Student: The target is the arsenical resistance operon repressor from Bacillus subtilis. The site spans a helical surface, neighbouring strands and loops, and the C-terminal tail.

The target sequence is: MDETKSELLRKYEQKFKALADQKRLEIMYELCQRGKTCVCDLTEIFEVTQSKLSYHLKILLDANLITKETKGTWSYYDLNDEEVNGLLSEELCCIFRKKGEGDCC

The starting antibody Fv is: VH: QVQLVQSGAEVKKPGASVKVSCKGSGYNFLFHHIHWVRQAPGQRLEWIGEITPLLNRTKYNQKFKGRVTLTVDISASTAYMELSSLRSEDTAVYYCARASYKIALAIWGQGTLVTVSS VL: DVVMTQSPLSLPVTPGEPASISCRSSQSLLFSDGANDLNWYLQKPGQSPQLLIYGGSNRASGVPDRFSGSGSGTDFTLKISRVEAEDVGVYYCMQSIHKRLTFGQGTKVEIK

Here is the predicted structure of the unmutated complex.
């Protein structure tokens, strides 16, 4: 396997593992709908401890599926639209698509 | 066409409760937040709260917490706002609104006048 | 809560002339990607509010281009380049930074 292809597959493995959890999908859905949302609102919305929420947010953040910005004393999270849309990317399509069927790259 | 249609005007006595309905049509009700906003005569708009139909999650303005309950009936594409222990200062037009563009309130119901008088 | 302050509170206008409404928030609404959590609404007499501007400067669908929003951080402006009779009503700014929505006092625009 090409080293570049192997690194790309590992990157996508991390993203799919991050998505394979109902709580994290719910968090991403709320961020999609609300836009930039402070952690204080997320804890209230999901009725969970901040430590439980931080566990999930770190997984999503490390997978680059969400972004974080500190504004004053508050941490805000948002969906990483570019990366989430990229889950249907031409790169992944090109890795698995049969030769000769229109280029997705 | 996307629209929100609210239940009719209500007249209530102090101490009673009111439940206002908001029926959505022309869009997938499950996938959009519904906000509730009121306007007392001559006053500014005041946000009451919001509900996420998909997750059945709510967020309330602290001013109303304990007196307001937001619910949805997915099969009827209808959101409800119930306000209890009514006072004369709760006399207002109550609106439901659907969020678009993230939290921008792009679609509004026609409003429901609730009058609280003895 | 974030306090939203509008000026003027009353704005008599002559049709065909420009109009300008200011909105100030008690804390910055700006994020590092340049987004501002600021919206503008018009409530015409006897009607529900309608969205005019979202994100500080983006016109909502169907809103005439004579309406424009500008500003950033704590200071925002709604401009009407050429007021028409149908533009009368009360204009509200709204912030959503903690998803606890708060509105300005409103600016009543009327024909003088």
């Amino acid at each position: 396997m090409d080293e570049t292809k192997s690194e790309l597959l590992r990157k996508y493995e991390q993203k799919f593992k991050a998505l394979a959890d109902q709580k994290r999908l719910e968090i991403m859905y709320e961020l999609c709908q609300r836009g930039k949302t402070c952690v204080c609102d997320l804890t209230e919305i999901f009725e969970v401890t901040q430590s439980k929420l931080s566990y999930h947010l770190k997984i999503l953040l490390d997978a680059n599926l969400i972004t974080k910005e500190t504004k004053g004393t508050w941490s805000y999270y948002d969906l990483n639209d570019e990366e989430v849309n990229g889950l249907l990317s031409e790169e992944l399509c090109c890795i698995f698509r049969k030769k000769g069927e229109g280029d997705c790259c | 066409q996307v629209q929100l249609v609210q239940s009719g005007a209500e007249v209530k006595k102090p101490g009673a409760s009111v439940k206002v309905s908001c029926k959505g049509s022309g869009y997938n009700f499950l996938f959009h937040h519904i906000h509730w906003v009121r306007q007392a005569p001559g006053q500014r708009l005041e946000w009451i709260g919001e509900i996420t139909p998909l997750l059945n999650r709510t967020k309330y303005n602290q001013k109303f917490k304990g007196r307001v309950t937001l619910t949805v009936d997915i099969s009827a594409s209808t959101a409800y706002m119930e306000l209890s222990s009514l006072r004369s200062e709760d006399t207002a037009v109550y609106y439901c609104a659907r969020a678009s563009y993230k939290i921008a309130l792009a679609i509004w119901g026609q409003g429901t006048l609730v009058t609280v008088s003895s | 809560d974030v306090v939203m302050t509008q000026s003027p509170l009353s704005l008599p206008v002559t049709p065909g002339e420009p109009a300008s409404i200011s909105c100030r928030s008690s804390q910055s609404l700006l994020f590092s990607d340049g987004a501002n959590d600021l919206n503008w609404y018009l409530q015409k007499p006897g009607q529900s509010p309608q969205l005019l501007i979202y994100g500080g400067s983006n016109r909502a669908s169907g809103v005439p281009d004579r309406f424009s929003g500008s500003g950033s951080g704590t200071d925002f402006t709604l401009k009407i380049s050429r007021v028409e009779a149908e533009d009368v009503g009360v204009y509200y700014c709204m912030q959503s930074i903690h998803k606890r929505l708060t509105f300005g006092q409103g600016t009543k625009v009327e024909i003088k």

Tutor: Every structure and effect here is predicted, and none comes from measurement. Numbering is sequential along each chain. Binder residues carry VH or VL; all others belong to the target. Each step starts from the working design, the best so far.

Student: VH Lys102 hydrogen-bonds to the Cys32 backbone and touches Arg34 and Gly35. VL His98 touches Trp74 and hydrogen-bonds to Tyr76. With VH K102A and VL H98Y, would binding suffer?

Tutor: Yes, predicted binding suffers, so the start stays. No reliable pose emerges to show which mutation is responsible.

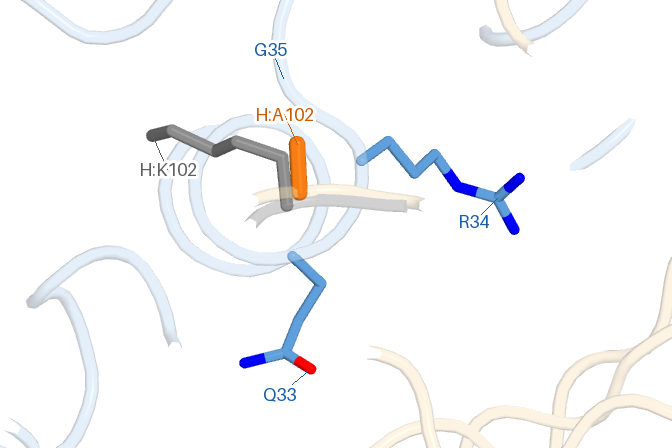
VH K102A, with the old side chain gray, the new one orange, and target Gln33, Arg34 and Gly35 blue. The close-ups each come from a single predicted structure, whose polar contacts are dashed; a bond that most other predictions lack is treated as absent in the text.

Student: VL Ile97 rests against Lys71 and Tyr76, beside VL His98. Which direction does binding move with VL I97Y/H98L?

Tutor: Nowhere; the prediction stays flat, and neither is kept. VL Tyr97 meets Lys71 and VL Leu98 meets Tyr76, suggesting that the histidine's hydrogen bond is dispensable.

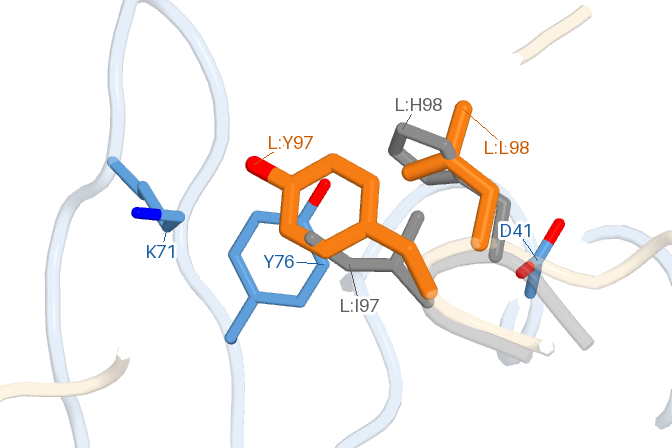
VL I97Y/H98L with target Asp41, Lys71 and Tyr76.

Student: VH His33 hydrogen-bonds to Glu30 and touches Gln33 and Arg34. What is the expected outcome of VH H33Y with VL H98M?

Tutor: Likely impaired relative to the working design. The binder's placement is uncertain, so contacts offer no explanation.

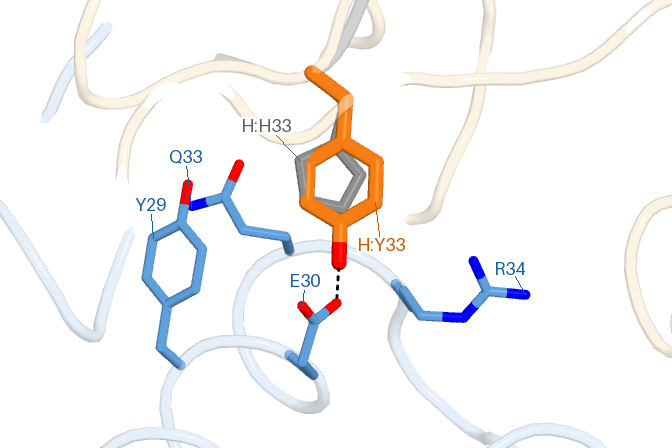
VH H33Y with target Tyr29, Glu30, Gln33 and Arg34.

Student: Take those same histidines, plus VL Asp37, which has no consistent target contact. Is VH H33F with VL D37Y/H98R a gain or a loss?

Tutor: Seemingly a loss, as modelled. With three mutations and no dependable structure, none can be blamed individually.

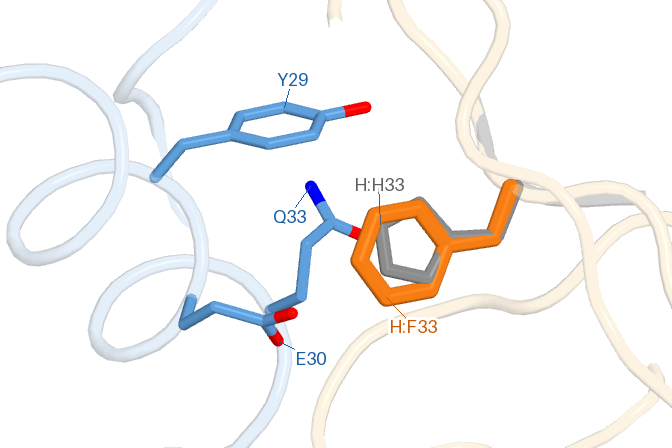
VH H33F with target Tyr29, Glu30 and Gln33.

Student: VH Thr52 touches Tyr29 and hydrogen-bonds to Glu30. VH Arg57 lies against Ile45 and Phe46, near the similarly charged Lys23. Does VH T52N/R57Y give better affinity?

Tutor: No, poorer predicted affinity. This CDR-H2 pair yields no clear binding arrangement, leaving the cause open.

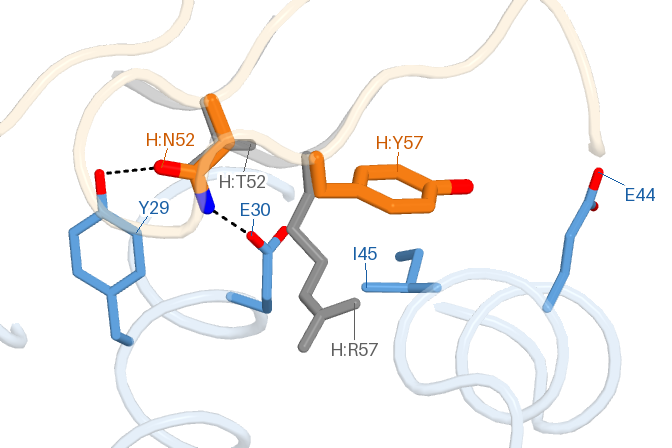
VH T52N/R57Y with target Tyr29, Glu30, Glu44 and Ile45.

Student: VH Phe31 hydrogen-bonds through its backbone to Tyr29, and VL Ser32 through both backbone and side chain to Glu69. Would binding suffer with VH F31N and VL S32L/H98M?

Tutor: No, it is expected to hold steady, and the working design stays. VH Asn31 reaches Gln33 and Cys94, VL Leu32 keeps the backbone bond to Glu69, and VL Met98 touches Lys71 and Tyr76. Tolerance of methionine here casts suspicion on VH H33Y in the earlier pair.

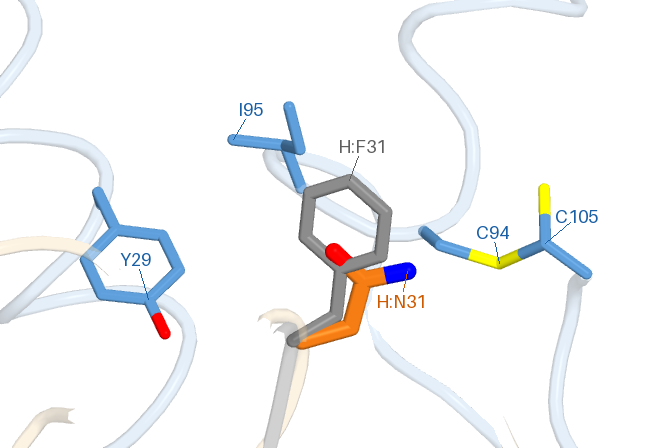
VH F31N with target Tyr29, Cys94, Ile95 and Cys105.

Student: VH Leu55 nestles among Glu26, Tyr29, Glu30 and Phe46, while VL Ser28 hydrogen-bonds to Lys71. Which way does binding move with VH L55H and VL S28Y?

Tutor: Downward, in the prediction, with no trustworthy pose. Disturbing either the leucine's packing or the serine's bond could be responsible.

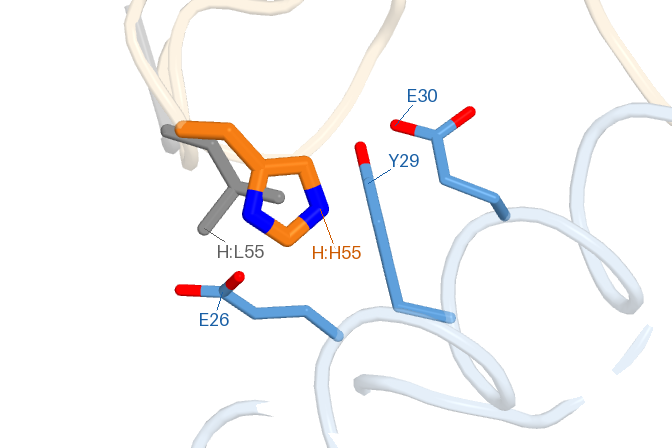
VH L55H with target Glu26, Tyr29 and Glu30.

Student: Return to VH His33, by Glu30, and VL Ile97, by Lys71 and Tyr76. What is expected of VH H33K with VL I97Y?

Tutor: Likely impaired binding, and the complex is poorly defined. VL I97Y is tolerated in an earlier pair, so the lysine is the likelier cause, perhaps because it brings positive charge near Arg34.

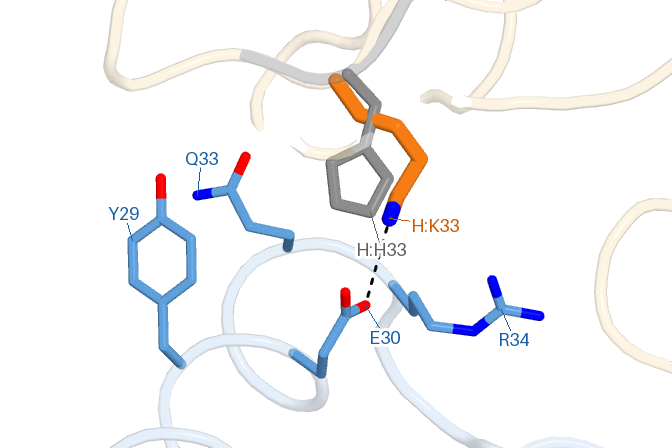
VH H33K with target Tyr29, Glu30, Gln33 and Arg34.

Student: VL Lys99, next to VL His98, touches Asp41. Is VL H98V/K99D a gain or a loss?

Tutor: Seemingly neither; a predicted wash, so it is not adopted. VL Val98 only grazes the target. VL Asp99 forms a salt bridge with Arg34 but sits near Asp41, so attraction and repulsion may cancel.

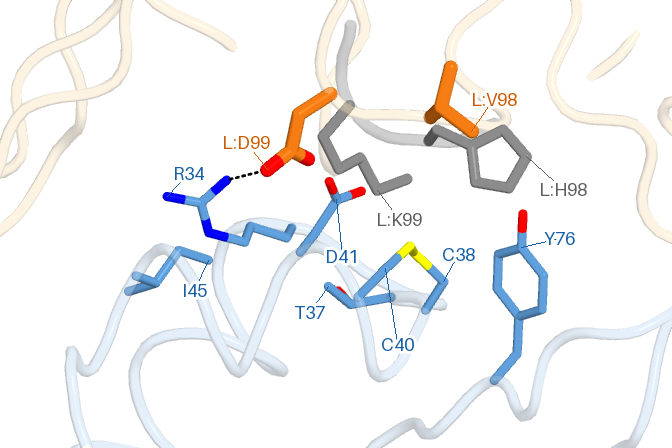
VL H98V/K99D with target Arg34, Asp41, Ile45 and Tyr76.

Student: VL Phe31 lies among Lys36, Glu69, Lys71 and Tyr76, and VH Lys102 bonds to the Cys32 backbone. Does VH K102M with VL F31H improve affinity?

Tutor: No, computed affinity is poorer, and no convincing pose appears. A smaller, more polar ring may fill that patch less well, though both variants replacing VH Lys102 also fare worse.

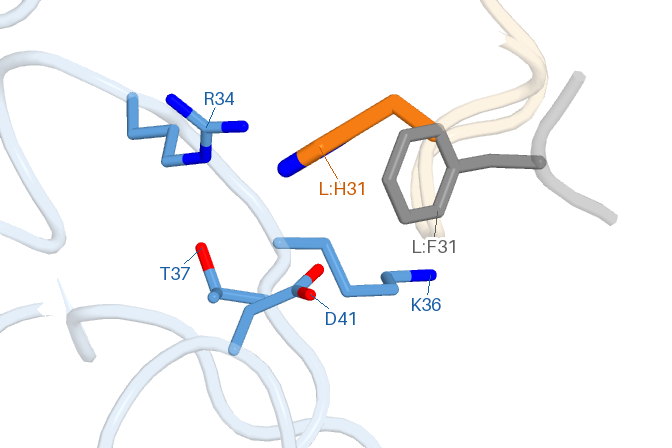
VL F31H with target Arg34, Lys36, Thr37 and Asp41.

Student: VH Ser100 has no stable target contact, VH Ile103 leans on Arg34, and VL Lys99 touches Asp41. Would binding suffer with VH S100L/I103G and VL K99L?

Tutor: No, predicted binding actually improves greatly, and this becomes the working design. VH Leu100 meets Gly100 and Glu101 in the target's tail, while VH Gly103 just brushes Gln33. VL Leu99 lies against Glu44 and Ile45, its backbone bonding to Asp41. VH Tyr27 and VH Asn28 also engage Cys104. Added nonpolar packing and a hold on the tail plausibly explain the gain, but the credit cannot be divided among the mutations.

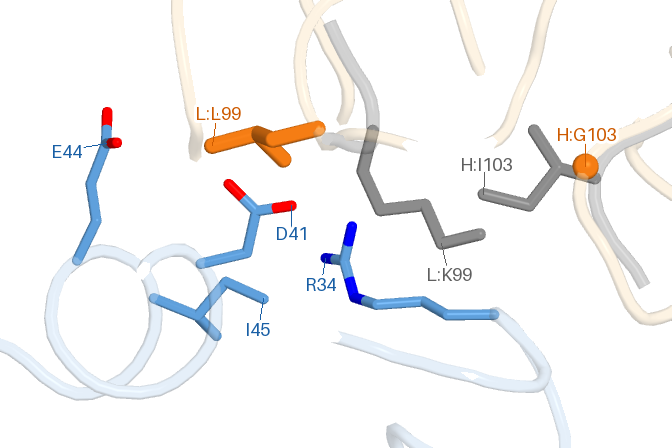
VL K99L and VH I103G with target Arg34, Asp41, Glu44 and Ile45.

Student: VH His32 now touches target Lys99 and hydrogen-bonds to the Cys105 backbone, joining VH Leu100 on the tail. Which direction does binding move with VH H32F/L100N?

Tutor: Downward, as computed, so both are dropped. VH Phe32 touches Lys99 and Asp103 but lacks the hydrogen bond, VH Asn100 retains only Gly100, and the Cys104 contacts disappear. A looser hold on the tail seems the likely reason.

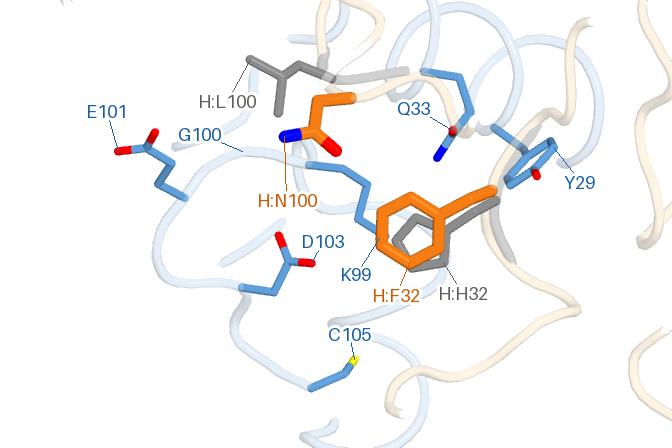
VH H32F/L100N with target Lys99, Gly100, Glu101, Asp103 and Cys105.

Student: VH His33 still bonds to Glu30 and touches Gln33 and Arg34, while VH Thr52 now touches only Tyr29. What is the expected outcome of VH H33F/T52S?

Tutor: Likely improved, and both are carried forward. VH Phe33 spreads across Tyr29, Glu30 and Gln33, VH Ser52 hardly reaches Tyr29, and VH Leu55 picks up Tyr29 and Glu30. The smaller serine may make room for the ring. VH H33F also belongs to an earlier losing combination, so its surroundings appear to matter.

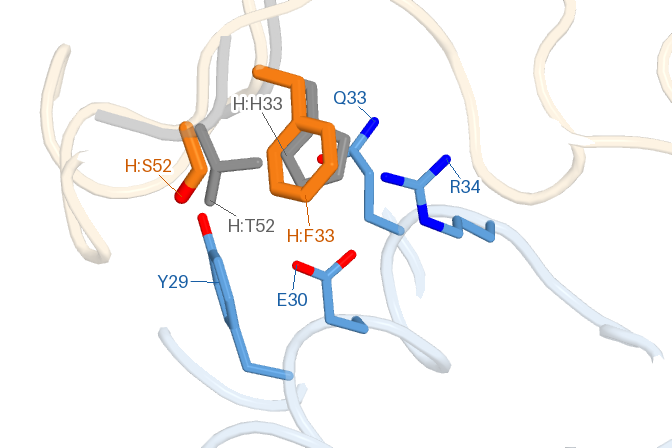
VH H33F/T52S with target Tyr29, Glu30, Gln33 and Arg34.

Student: VH Leu30 skims Tyr29. VH Phe31 touches Ile95 and Cys105, its backbone bonding to Tyr29 and Lys99. Is VH L30F/F31I a gain or a loss?

Tutor: Seemingly a wash in the prediction, and neither is kept. VH Phe30 remains peripheral, while VH Ile31 keeps the Tyr29 bond and meets Cys94, Ile95, Lys99 and Cys105. That position apparently needs no ring.

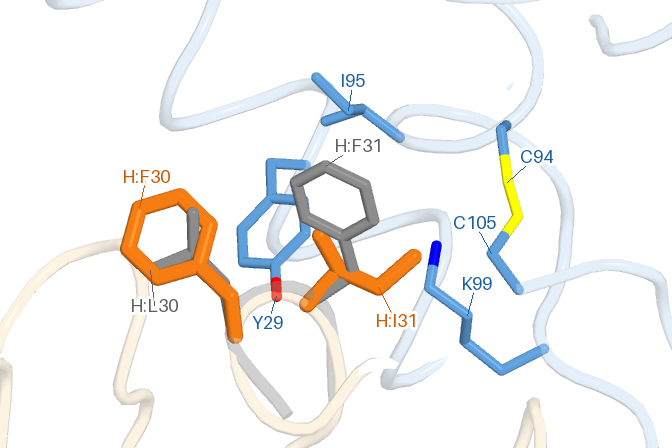
VH L30F/F31I with target Tyr29, Cys94, Ile95, Lys99 and Cys105.

Student: VH Lys59 bonds to the Glu44 and Ile45 backbones and pairs with Glu47. VL Arg100 forms a salt bridge with Glu44. Does VH K59Y with VL R100H give better affinity?

Tutor: No, about equal predicted affinity, so the working design stands. VL His100 loses touch with the target, but VH Tyr59 hydrogen-bonds to Glu44 and rests against it, perhaps offsetting the lost salt bridges.

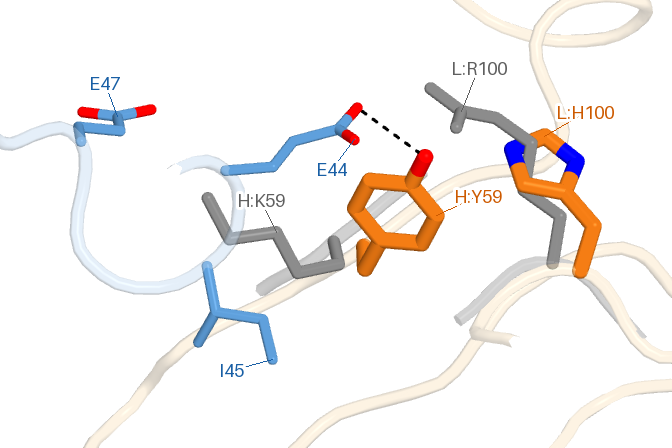
VH K59Y and VL R100H with target Glu44, Ile45 and Glu47.

Student: VH Tyr101 sits among Gly35, Asp78, Lys98 and Lys99, hydrogen-bonding to Asp78, Lys98 and the Lys99 backbone. VL Phe31 occupies its patch by Tyr76, and the VL Ser61 backbone bonds to Glu101. Would binding suffer with VH Y101N and VL F31K/S61H?

Tutor: Yes, predicted binding suffers severely. VH Asn101 retains only Lys98 contact and the backbone bond. VL Lys31 bonds to the Lys36 backbone but loses the ring's packing, while VL His61 preserves the Glu101 bond. Removing two well-seated aromatic rings together probably does the damage.

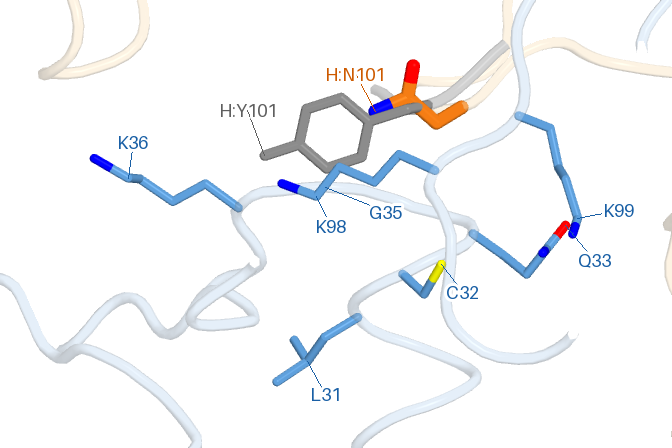
VH Y101N with target Gly35, Lys36, Lys98 and Lys99.

Student: VH His32 still contacts Lys99 and Cys105, while VL His98 now hydrogen-bonds to Asp41 and touches Tyr76. Which way does binding move with VH H32N and VL H98R?

Tutor: Upward, as modelled, and both join the working design. VH Asn32 hydrogen-bonds to Lys99 and the Cys105 backbone. VL Arg98 touches Cys38 and forms a salt bridge with Asp41. Better polar pairing at either position could account for it.

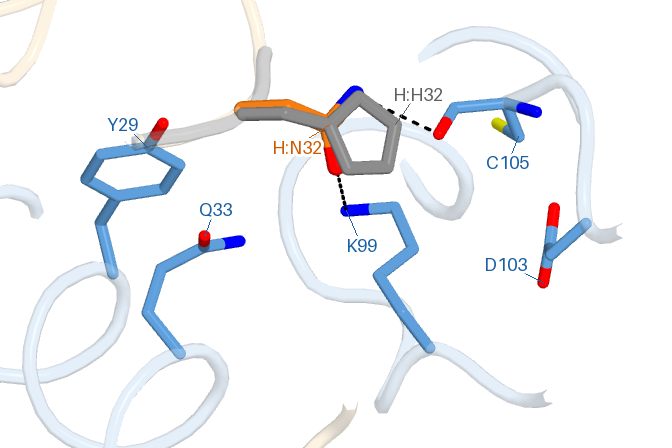
VH H32N with target Lys99, Asp103 and Cys105.

Student: VH Ser52 scarcely meets Tyr29, and VH Leu55 covers Glu26, Tyr29 and Glu30. What is expected of VH S52V/L55W?

Tutor: Likely impaired binding, so neither is kept. VH Val52 contacts Tyr29 and VH Trp55 covers the same residues as the leucine, while VH Asn32 loses its Lys99 bond. The extra bulk may displace neighbouring contacts.

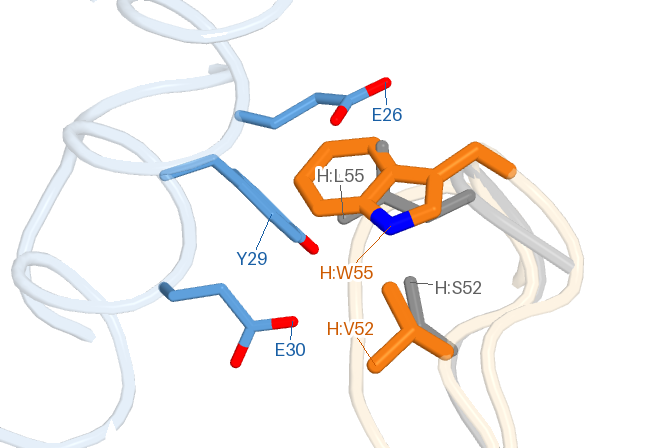
VH S52V/L55W with target Glu26, Tyr29 and Glu30.

Student: Which design ranks highest overall?

Tutor: The one carrying VH H32N/H33F/T52S/S100L/I103G and VL H98R/K99L. It is predicted to bind far better than the start, with a confidently modelled interface.

Its sequence is: VH: QVQLVQSGAEVKKPGASVKVSCKGSGYNFLFNFIHWVRQAPGQRLEWIGEISPLLNRTKYNQKFKGRVTLTVDISASTAYMELSSLRSEDTAVYYCARALYKGALAIWGQGTLVTVSS VL: DVVMTQSPLSLPVTPGEPASISCRSSQSLLFSDGANDLNWYLQKPGQSPQLLIYGGSNRASGVPDRFSGSGSGTDFTLKISRVEAEDVGVYYCMQSIRLRLTFGQGTKVEIK

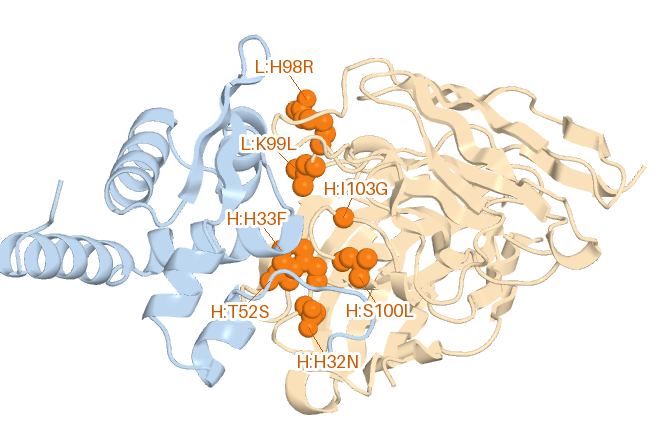
The whole final complex, with the target pale blue, the binder pale orange, and side chains that differ from the start as orange spheres.

Student: What does this target want from a binder?

Tutor: The predictions favor holding the tail as well as the folded surface, though each preference is inferred from combined mutations. At the tail, they favor nonpolar VH Leu100, hydrogen-bonding VH Asn32 and aromatic VH Tyr101, supported by VH Tyr27 and VH Asn28. The helix around Tyr29 suits hydrophobic VH Phe33 and VH Leu55, with small VH Ser52 and VH Gly103 nearby. Asp41 suits positive VL Arg98, Ile45 suits nonpolar VL Leu99, and the patch by Tyr76 suits aromatic VL Phe31.

VH position 31 and VL position 98 tolerate varied side chains. The predictions argue against stripping the rings from VH Tyr101 and VL Phe31, loosening the tail contacts, enlarging VH positions 52 and 55 together, or placing lysine or tyrosine at VH position 33.